A phenylalanine, with its flat aromatic ring, marks one strand of our target, holo-[acyl-carrier-protein] synthase from Pseudomonadota. We follow a 67-residue minibinder as it is mutated against this enzyme.

Target: MILGIGSDTIDIRRVQEVIERHGARFIDRIFTEAEQAKAERRAKAPRAWVATYAKRFAAKEACAKALGTGIRQGVWWRDMGVVNLPGGRPTMQLTGGALVRLESLLPPGHEARIDLTITDDWPTAQAFVIISALPRG

Starting binder: EKDEEEDEDDDLDAMERFLTGGTKHFFARSWPNMYKNLEKFLRHLPTTDVDREEIFKLVAIAFKQFQ

Predicted structure:
């Protein structure tokens, strides 16, 4: 059963402006080390570089909406990390307060499933998150 | 966590509001590709017929962002 749904669409050019103005202060506060490593592999392609960050920003916003809290109540940016599975499919890894919130939504005998999609088509980045409870076993 | 430069907390809130506050001016040109991605995503969800109304809400939210 679905526990929550979130979506977010952002203007990549605004993300570019924030990164140009604030640099590491913005990047280090919002993105996990794994997310930064993913983006930096595209450092030679400026639009792809910033789009990689923008998609992940949108993913965190979408995830926070799906959790029902927003980026508040112990749910922080770096607690919601986009990671890639073998084969390249993105997923969301929750830690800290975000994980606590997720676990609070689960009925007894259930485990969580997070489905994430992220995409960009300049200047737009978009993310969709669906959080589901699945019976164990 | 790194928090040695803590005078930016108000700035971070302003940056978030700036990034989220401009969504109504998105270009409609991106909609065909975004719709294709959303359609594929929804089609591959596990056994979702029981949650049809929730999925319709997500589609409606996405469509609103491109009007």
């Amino acid at each position: 059963m679905i526990l929550g749904i979130g979506s977010d669409t952002i203007d990549i050019r605004r993300v570019q402006e924030v990164i140009e103005r604030h640099g590491a202060r913005f990047i280090d506060r919002i993105f996990t080390e794994a997310e930064q490593a993913k983006a930096e592999r595209r450092a030679k392609a400026p639009r792809a570089w910033v789009a990689t960050y923008a998609k992940r920003f949108a993913a965190k916003e979408a995830c926070a909406k799906a959790l029902g809290t927003g980026i508040r109540q112990g749910v922080w940016w770096r607690d919601m990390g986009v990671v890639n599975l073998p084969g390249g499919r993105p997923t969301m890894q929750l830690t800290g307060g975000a994980l606590v919130r997720l676990e609070s939504l689960l009925p007894p005998g259930h485990e969580a499933r997070i489905d994430l999609t992220i995409t960009d088509d300049w200047p737009t980045a978009q993310a969709f998150v669906i959080i589901s409870a699945l019976p164990r076993g | 966590e790194k928090d040695e430069e803590e005078d930016e907390d108000d700035d971070l809130d302003a940056m978030e509001r700036f990034l989220t506050g401009g969504t109504k001016h998105f270009f409609a040109r991106s909609w065909p590709n975004m719709y294709k991605n959303l359609e594929k995503f929804l089609r591959h969800l596990p056994t979702t017929d029981v949650d049809r109304e929730e999925i319709f809400k997500l589609v409606a939210i996405a469509f609103k962002q491109f009007q």

Every structure and outcome here is a prediction, with no measured binding behind it. Mutations always refer to the binder, and each variant is built on the best design so far, the incumbent. The starting binder cannot be placed on the target with confidence.

## Variant 1: L45R

The L45R variant's affinity is estimated to be lower than the incumbent's. A hydrophobic loop residue becomes positively charged, but neither design docks reliably, so contacts cannot explain the result.

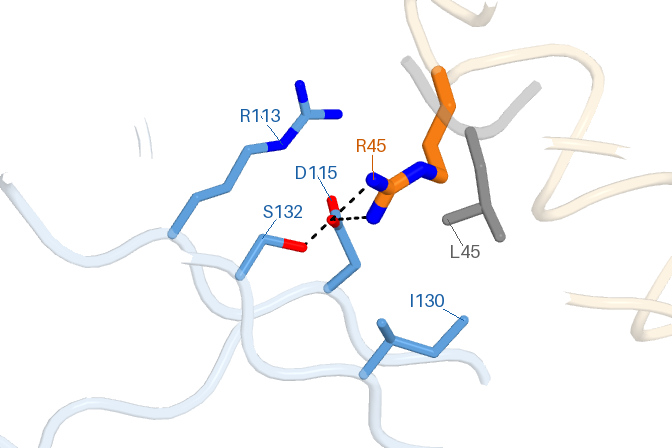
L45R near target Arg113, Asp115, Ile130 and Ser132, with the old side chain gray, the new one orange and the target's residues blue. Dashes in these pictures mark polar contacts in a single prediction; some don't hold up in repeat predictions, and the text doesn't count them.

## Variant 2: L19I

For L19I, the prediction is an improvement over the incumbent. A defined pose appears, with Ile19 of helix 1 nestled among target Ile10, Val15, Val18, Phe26 and Phe57. Leucine is equally hydrophobic, so the gain probably reflects shape: isoleucine branches closer to the backbone. L19I is kept.

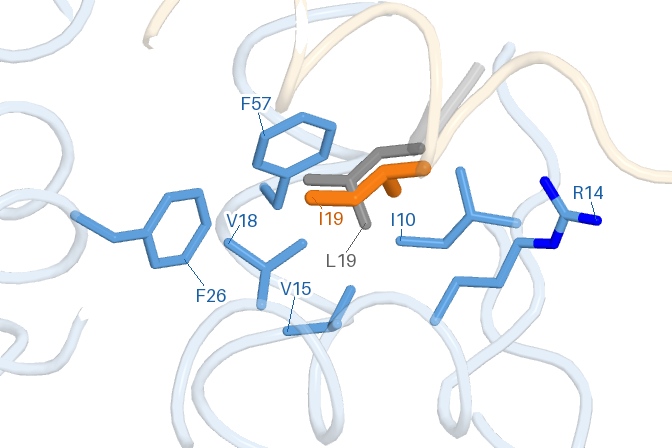
L19I with target Ile10, Arg14, Val15, Val18, Phe26 and Phe57.

## Variant 3: E8L

With E8L, the binder likely ranks alongside the incumbent in predicted affinity. In helix 1, Glu8 only grazes target Arg25 and Arg29, whereas leucine rests against both. Added packing may offset the lost charge attraction. The incumbent stays.

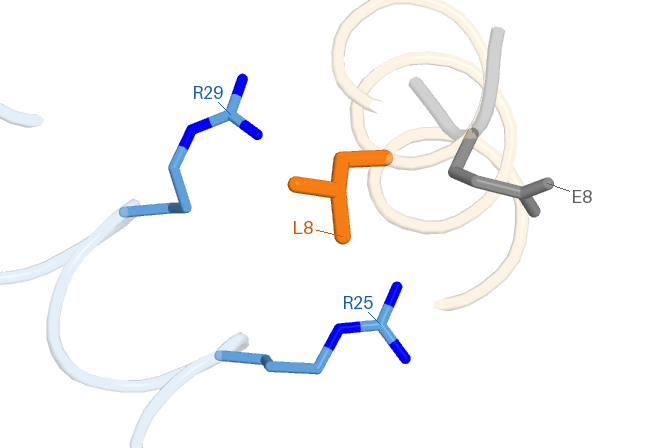
E8L with target Arg25 and Arg29.

## Variant 4: E1N, K2E, M34K

This variant's affinity is estimated to be far below the incumbent's. The binder's first two residues have no lasting target contact, but Met34 of helix 2 lies against target Thr119, Asp120, Asp121, Thr124 and Gln126. After mutation, the pose is uncertain. Replacing methionine with a charged residue is the natural suspect, though it is not tested alone.

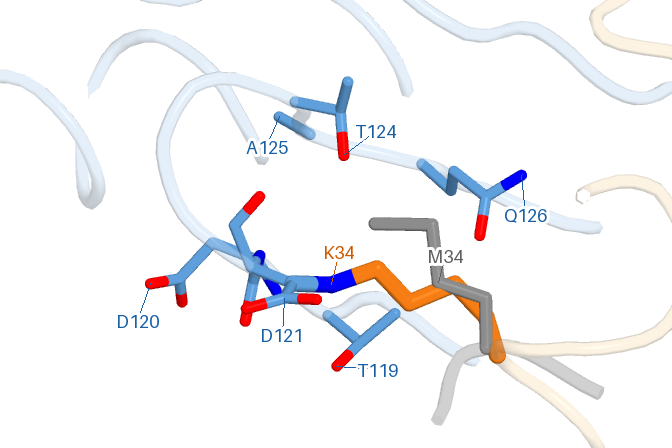
M34K with target Thr119, Asp120, Asp121, Thr124, Ala125 and Gln126.

## Variant 5: L12Y, F18A, M34N

The prediction for this trio is a steep decline. In the incumbent, Leu12 touches target Arg29 and Ile30, while Phe18 covers target Arg14, Glu17 and Val18. The variant enlarges the first, truncates the second and makes position 34 polar. No reliable pose remains, and any of the three could be responsible.

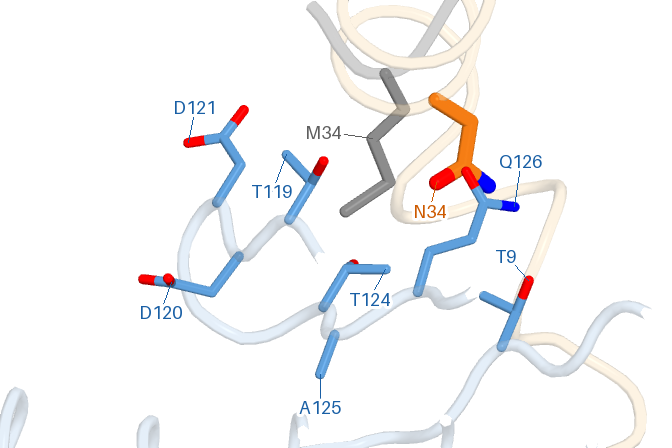
M34N, laid onto the earlier design's pose, with target Thr9, Thr119, Asp120, Asp121, Thr124, Ala125 and Gln126.

## Variant 6: L38G

With L38G, the binder is expected to rank far below the incumbent. Leu38 of helix 2 leans on the target's strand phenylalanine, Phe128; with glycine, docking becomes uncertain. Glycine removes the hydrophobic contact and tends to destabilize helices, and both effects may matter.

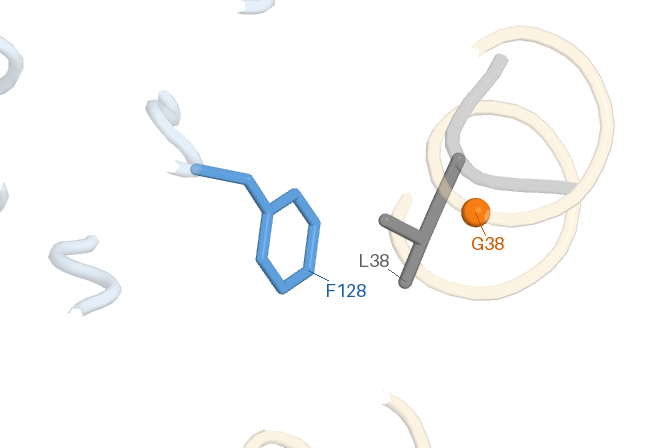
L38G with target Phe128.

## Variant 7: K2E, T47F, A62Q

This variant's affinity is estimated to exceed the incumbent's. Binder position 2 stays out of contact, but two previously idle positions engage. Phe47, in a loop, meets target Ile2 and Ile130. Gln62, in helix 3, touches target Gly6 and hydrogen-bonds to the Ile5 backbone and to Ser7. An aromatic ring suits the hydrophobic patch and an amide suits the strand backbone, so either could supply the gain. All three mutations are kept.

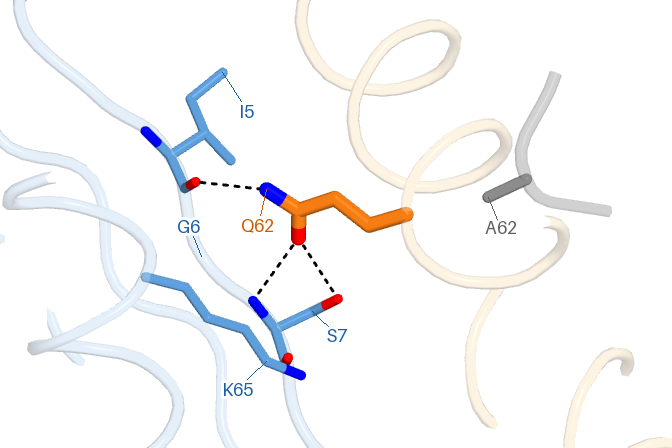
A62Q, with the old binder laid onto the new pose, beside target Ile5, Gly6, Ser7 and Lys65.

## Variant 8: E16S, L38M, V59M

Here the prediction is an improvement. Glu16 of helix 1 sits close to target Glu61, a like charge; serine hydrogen-bonds to it instead and still touches target Trp77. Met38 preserves the contact with target Phe128, while position 59 in helix 3 trades target Ser7 and Phe128 for Ile5. Relief of repulsion is a plausible cause, though not isolated. All three carry forward.

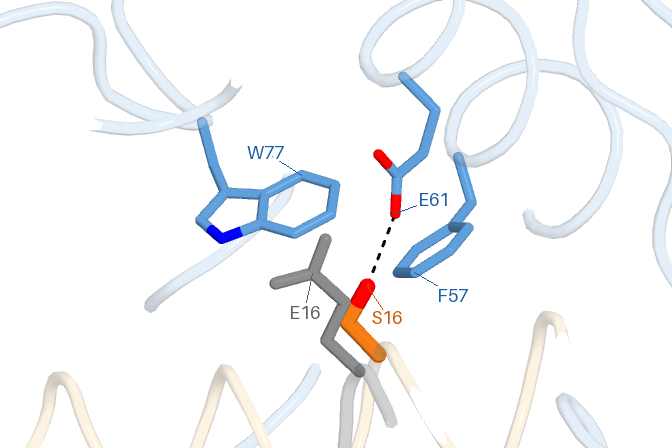
E16S with target Phe57, Glu61 and Trp77.

## Variant 9: D11Y, F18Y, L45A, L58F

With these four mutations, the binder is expected to rank far below the incumbent. Asp11 of helix 1 forms salt bridges with target Arg25 and Arg29; tyrosine exchanges them for a hydrogen bond to His22 and some packing. Ala45 loses touch with target Asp115. Tyr18 adds a hydrogen bond to target Glu17, and Phe58 in helix 3 reaches beyond target Ile5 to Gly6 and Phe128. The new contacts apparently fail to compensate for the losses.

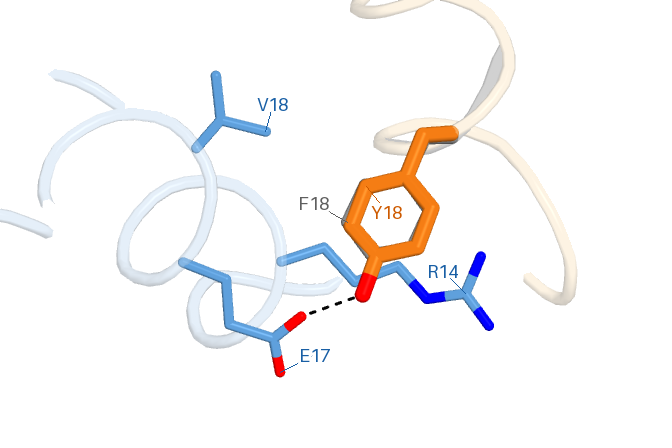
F18Y with target Arg14, Glu17 and Val18.

## Variant 10: F18M, G21Y, R29I, Q62M

This variant's affinity is estimated to be much lower than the incumbent's. Met18 retains only target Val18, losing Arg14 and Glu17. In the loop, Tyr21 finds no lasting partner, and Ile29 touches target Thr9 as arginine does. Met62 cannot make glutamine's hydrogen bond to the target's Ile5 backbone. The losses at 18 and 62 are the likeliest causes.

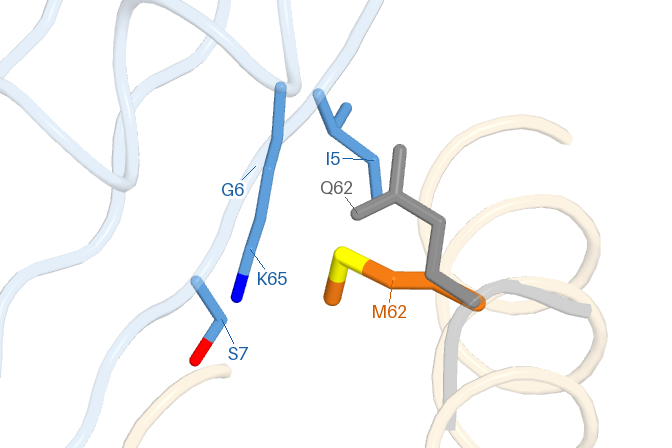
Q62M with target Ile5, Gly6, Ser7 and Lys65.

## Variant 11: E8K, L12A, L42H

The prediction for this set is a large decline. Glu8, by now salt-bridged to target Arg29, gives way to a lysine that merely brushes target Trp76. Ala12 loses most of leucine's packing against target Arg29 and Ile30. Position 42 in helix 2 only skims target Ile130 either way. Charge reversal and lost bulk probably loosen helix 1.

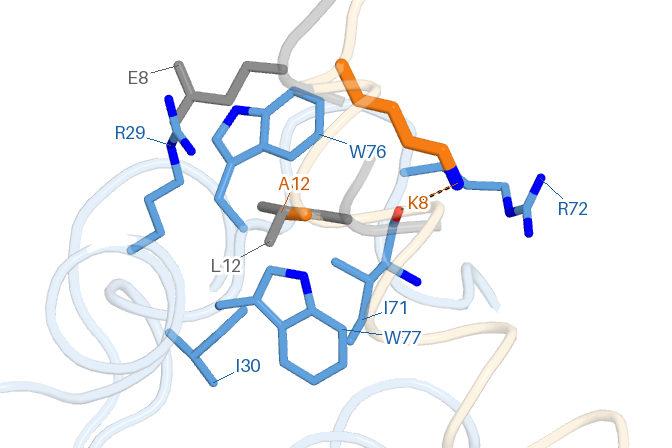
L12A and E8K with target Arg29, Ile30, Ile71, Arg72, Trp76 and Trp77.

## Variant 12: T20N, N37K, L45R, F66E

With these mutations, the binder is expected to rank above the incumbent. Asn20 turns threonine's glancing contacts into a hydrogen bond with target Glu61. Lys37 keeps asparagine's contacts with target Gln126 and Phe128 and adds a hydrogen bond to Thr119. Glu66, replacing an unengaged phenylalanine, pairs with target Lys65. Arg45 turns leucine's contact with target Asp115 into a salt bridge, although target Arg89 and Arg113 are close.

Recall that L45R alone is unfavorable in the starting binder. It may suit this background better, or its companions may outweigh its cost. All four are kept.

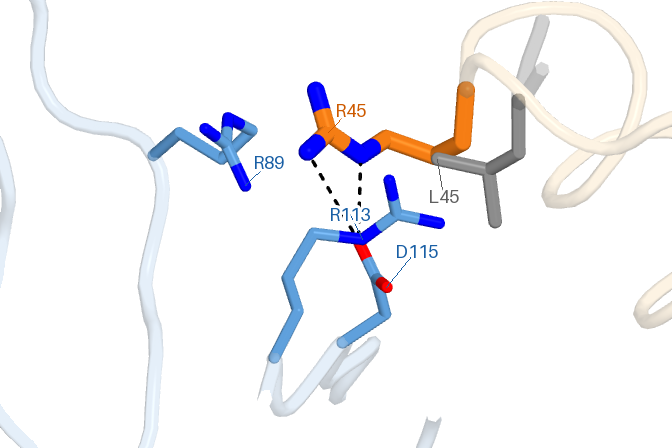
L45R with target Arg89, Arg113 and Asp115.

## Variant 13: L58M

The L58M variant's affinity is estimated to be close to the incumbent's. Flexible methionine keeps leucine's contact with target Ile5 and adds Ile2 and Gly4, while binder Asp11 loses its salt bridge to target Arg25. The extra contacts bring no evident net gain, and Leu58 stays.

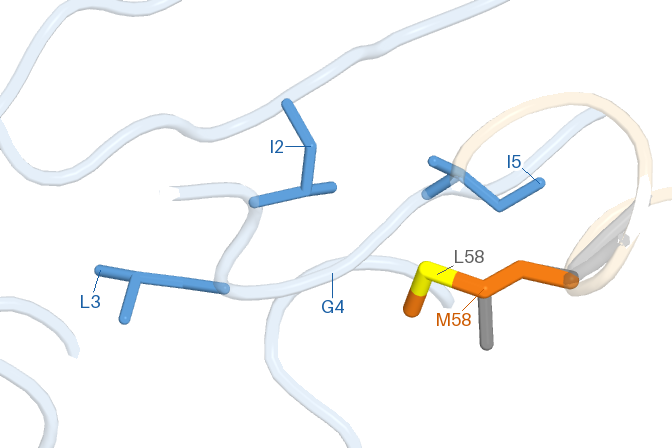
L58M with target Ile2, Leu3, Gly4 and Ile5.

## Variant 14: E8D, F18E, N20W, M34Y

For this combination, the prediction is a decline. Asp8 gains a salt bridge to target Arg25, and Tyr34 keeps target Phe128 while hydrogen-bonding to Thr9. Glu18 pairs with target Arg21, but gives up aromatic packing and approaches the like-charged Glu17. Trp20 forfeits the hydrogen bond to target Glu61. These last two changes may outweigh the gains.

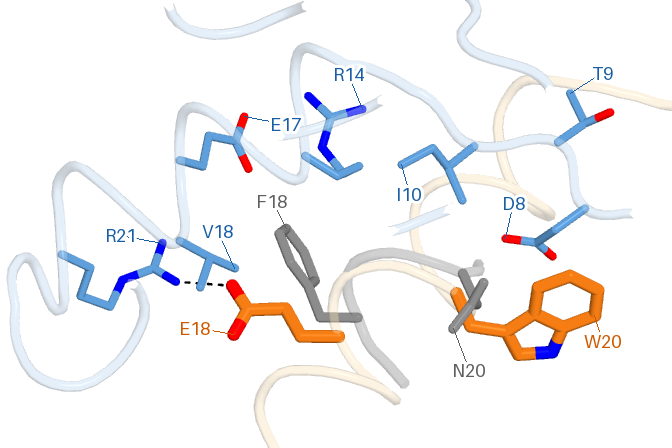
F18E and N20W with target Asp8, Thr9, Ile10, Arg14, Glu17, Val18 and Arg21.

## Variant 15: L58W

With L58W, the binder is expected to rank far below the incumbent. Tryptophan extends past target Ile5 to Gly6, Ser7 and Phe128, yet the binder's Ala28 and Arg29 lose their contacts with target Thr124, Gln126 and Thr9. Since methionine is tolerated here, the bulky, rigid ring probably disturbs how the binder sits.

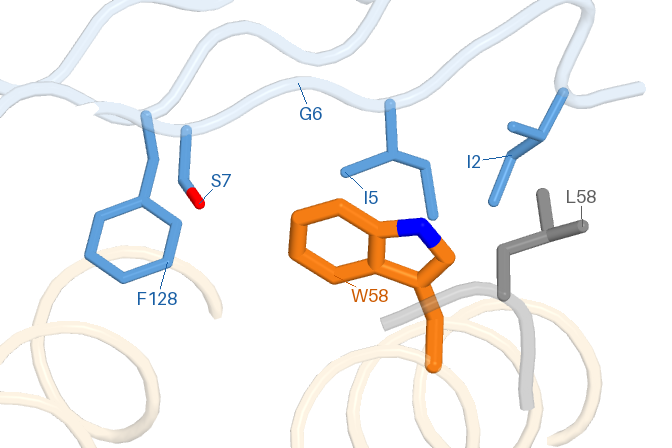
L58W with target Ile2, Ile5, Gly6, Ser7 and Phe128.

## Variant 16: T23Y, F41M, D51M, E54M

This variant's affinity is estimated to be far lower than the incumbent's. Tyr23 loses threonine's loop contacts with target Ile10 and Asp11. Phe41 of helix 2 spans target Asp115, Leu116, Thr117 and Ile130, whereas methionine reaches only Thr117 and Thr119. In helix 3, Met51 moves from target Ile2 to Ile130, and Met54 adds Ile5. The whole pose shifts, which makes blame hard to assign.

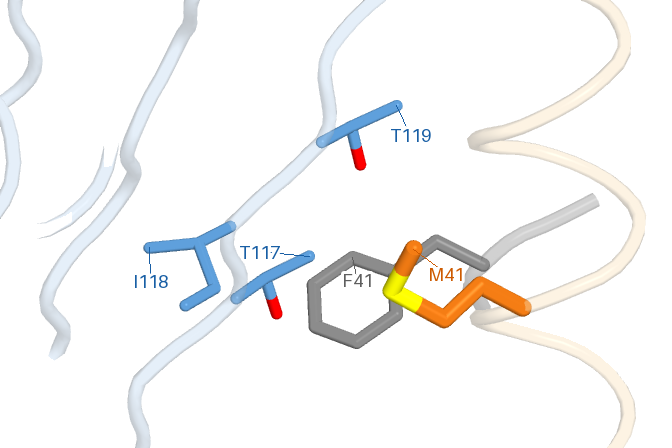
F41M, with the old binder laid onto the new pose, beside target Thr117, Ile118 and Thr119.

## What the target asks of a binder

Variant 12 is the best overall, with a confidently modelled interface and predicted binding far better than the start's.

Final binder: EEDEEEDEDDDLDAMSRFINGGTKHFFARSWPNMYKKMEKFLRHRPFTDVDREEIFKLMAIQFKQEQ

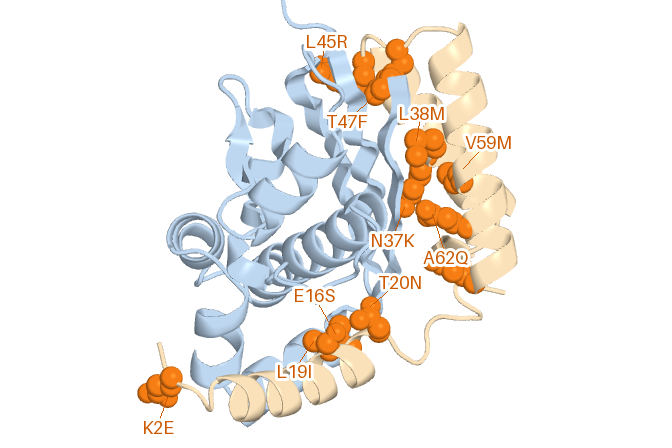
The final complex, with the target pale blue, the binder pale orange and side chains that differ from the start as orange spheres.

The predictions favor well-fitted hydrophobic side chains. Single mutations give the clearest evidence: isoleucine at binder position 19 for the target pocket around Phe26 and Phe57, a hydrophobic residue at 38 against target Phe128, and leucine or methionine at 58 against target Ile5. Combined mutations suggest keeping Leu12, Met34 and the rings of Phe18, Phe41 and Phe47.

Around this core, the predictions favor matched polar groups, again judged from combinations: binder acids at 8 and 11 near target Arg25 and Arg29, neutral hydrogen bonders at 16 and 20 for target Glu61, glutamine at 62 for the target's Ile5 backbone, lysine at 37 for target Thr119 and Gln126, and glutamate at 66 for target Lys65.

They disfavor glycine at 38, tryptophan at 58 and, less certainly, trimming the hydrophobic anchors or placing like charges beside target Arg29, Glu17 or Glu61.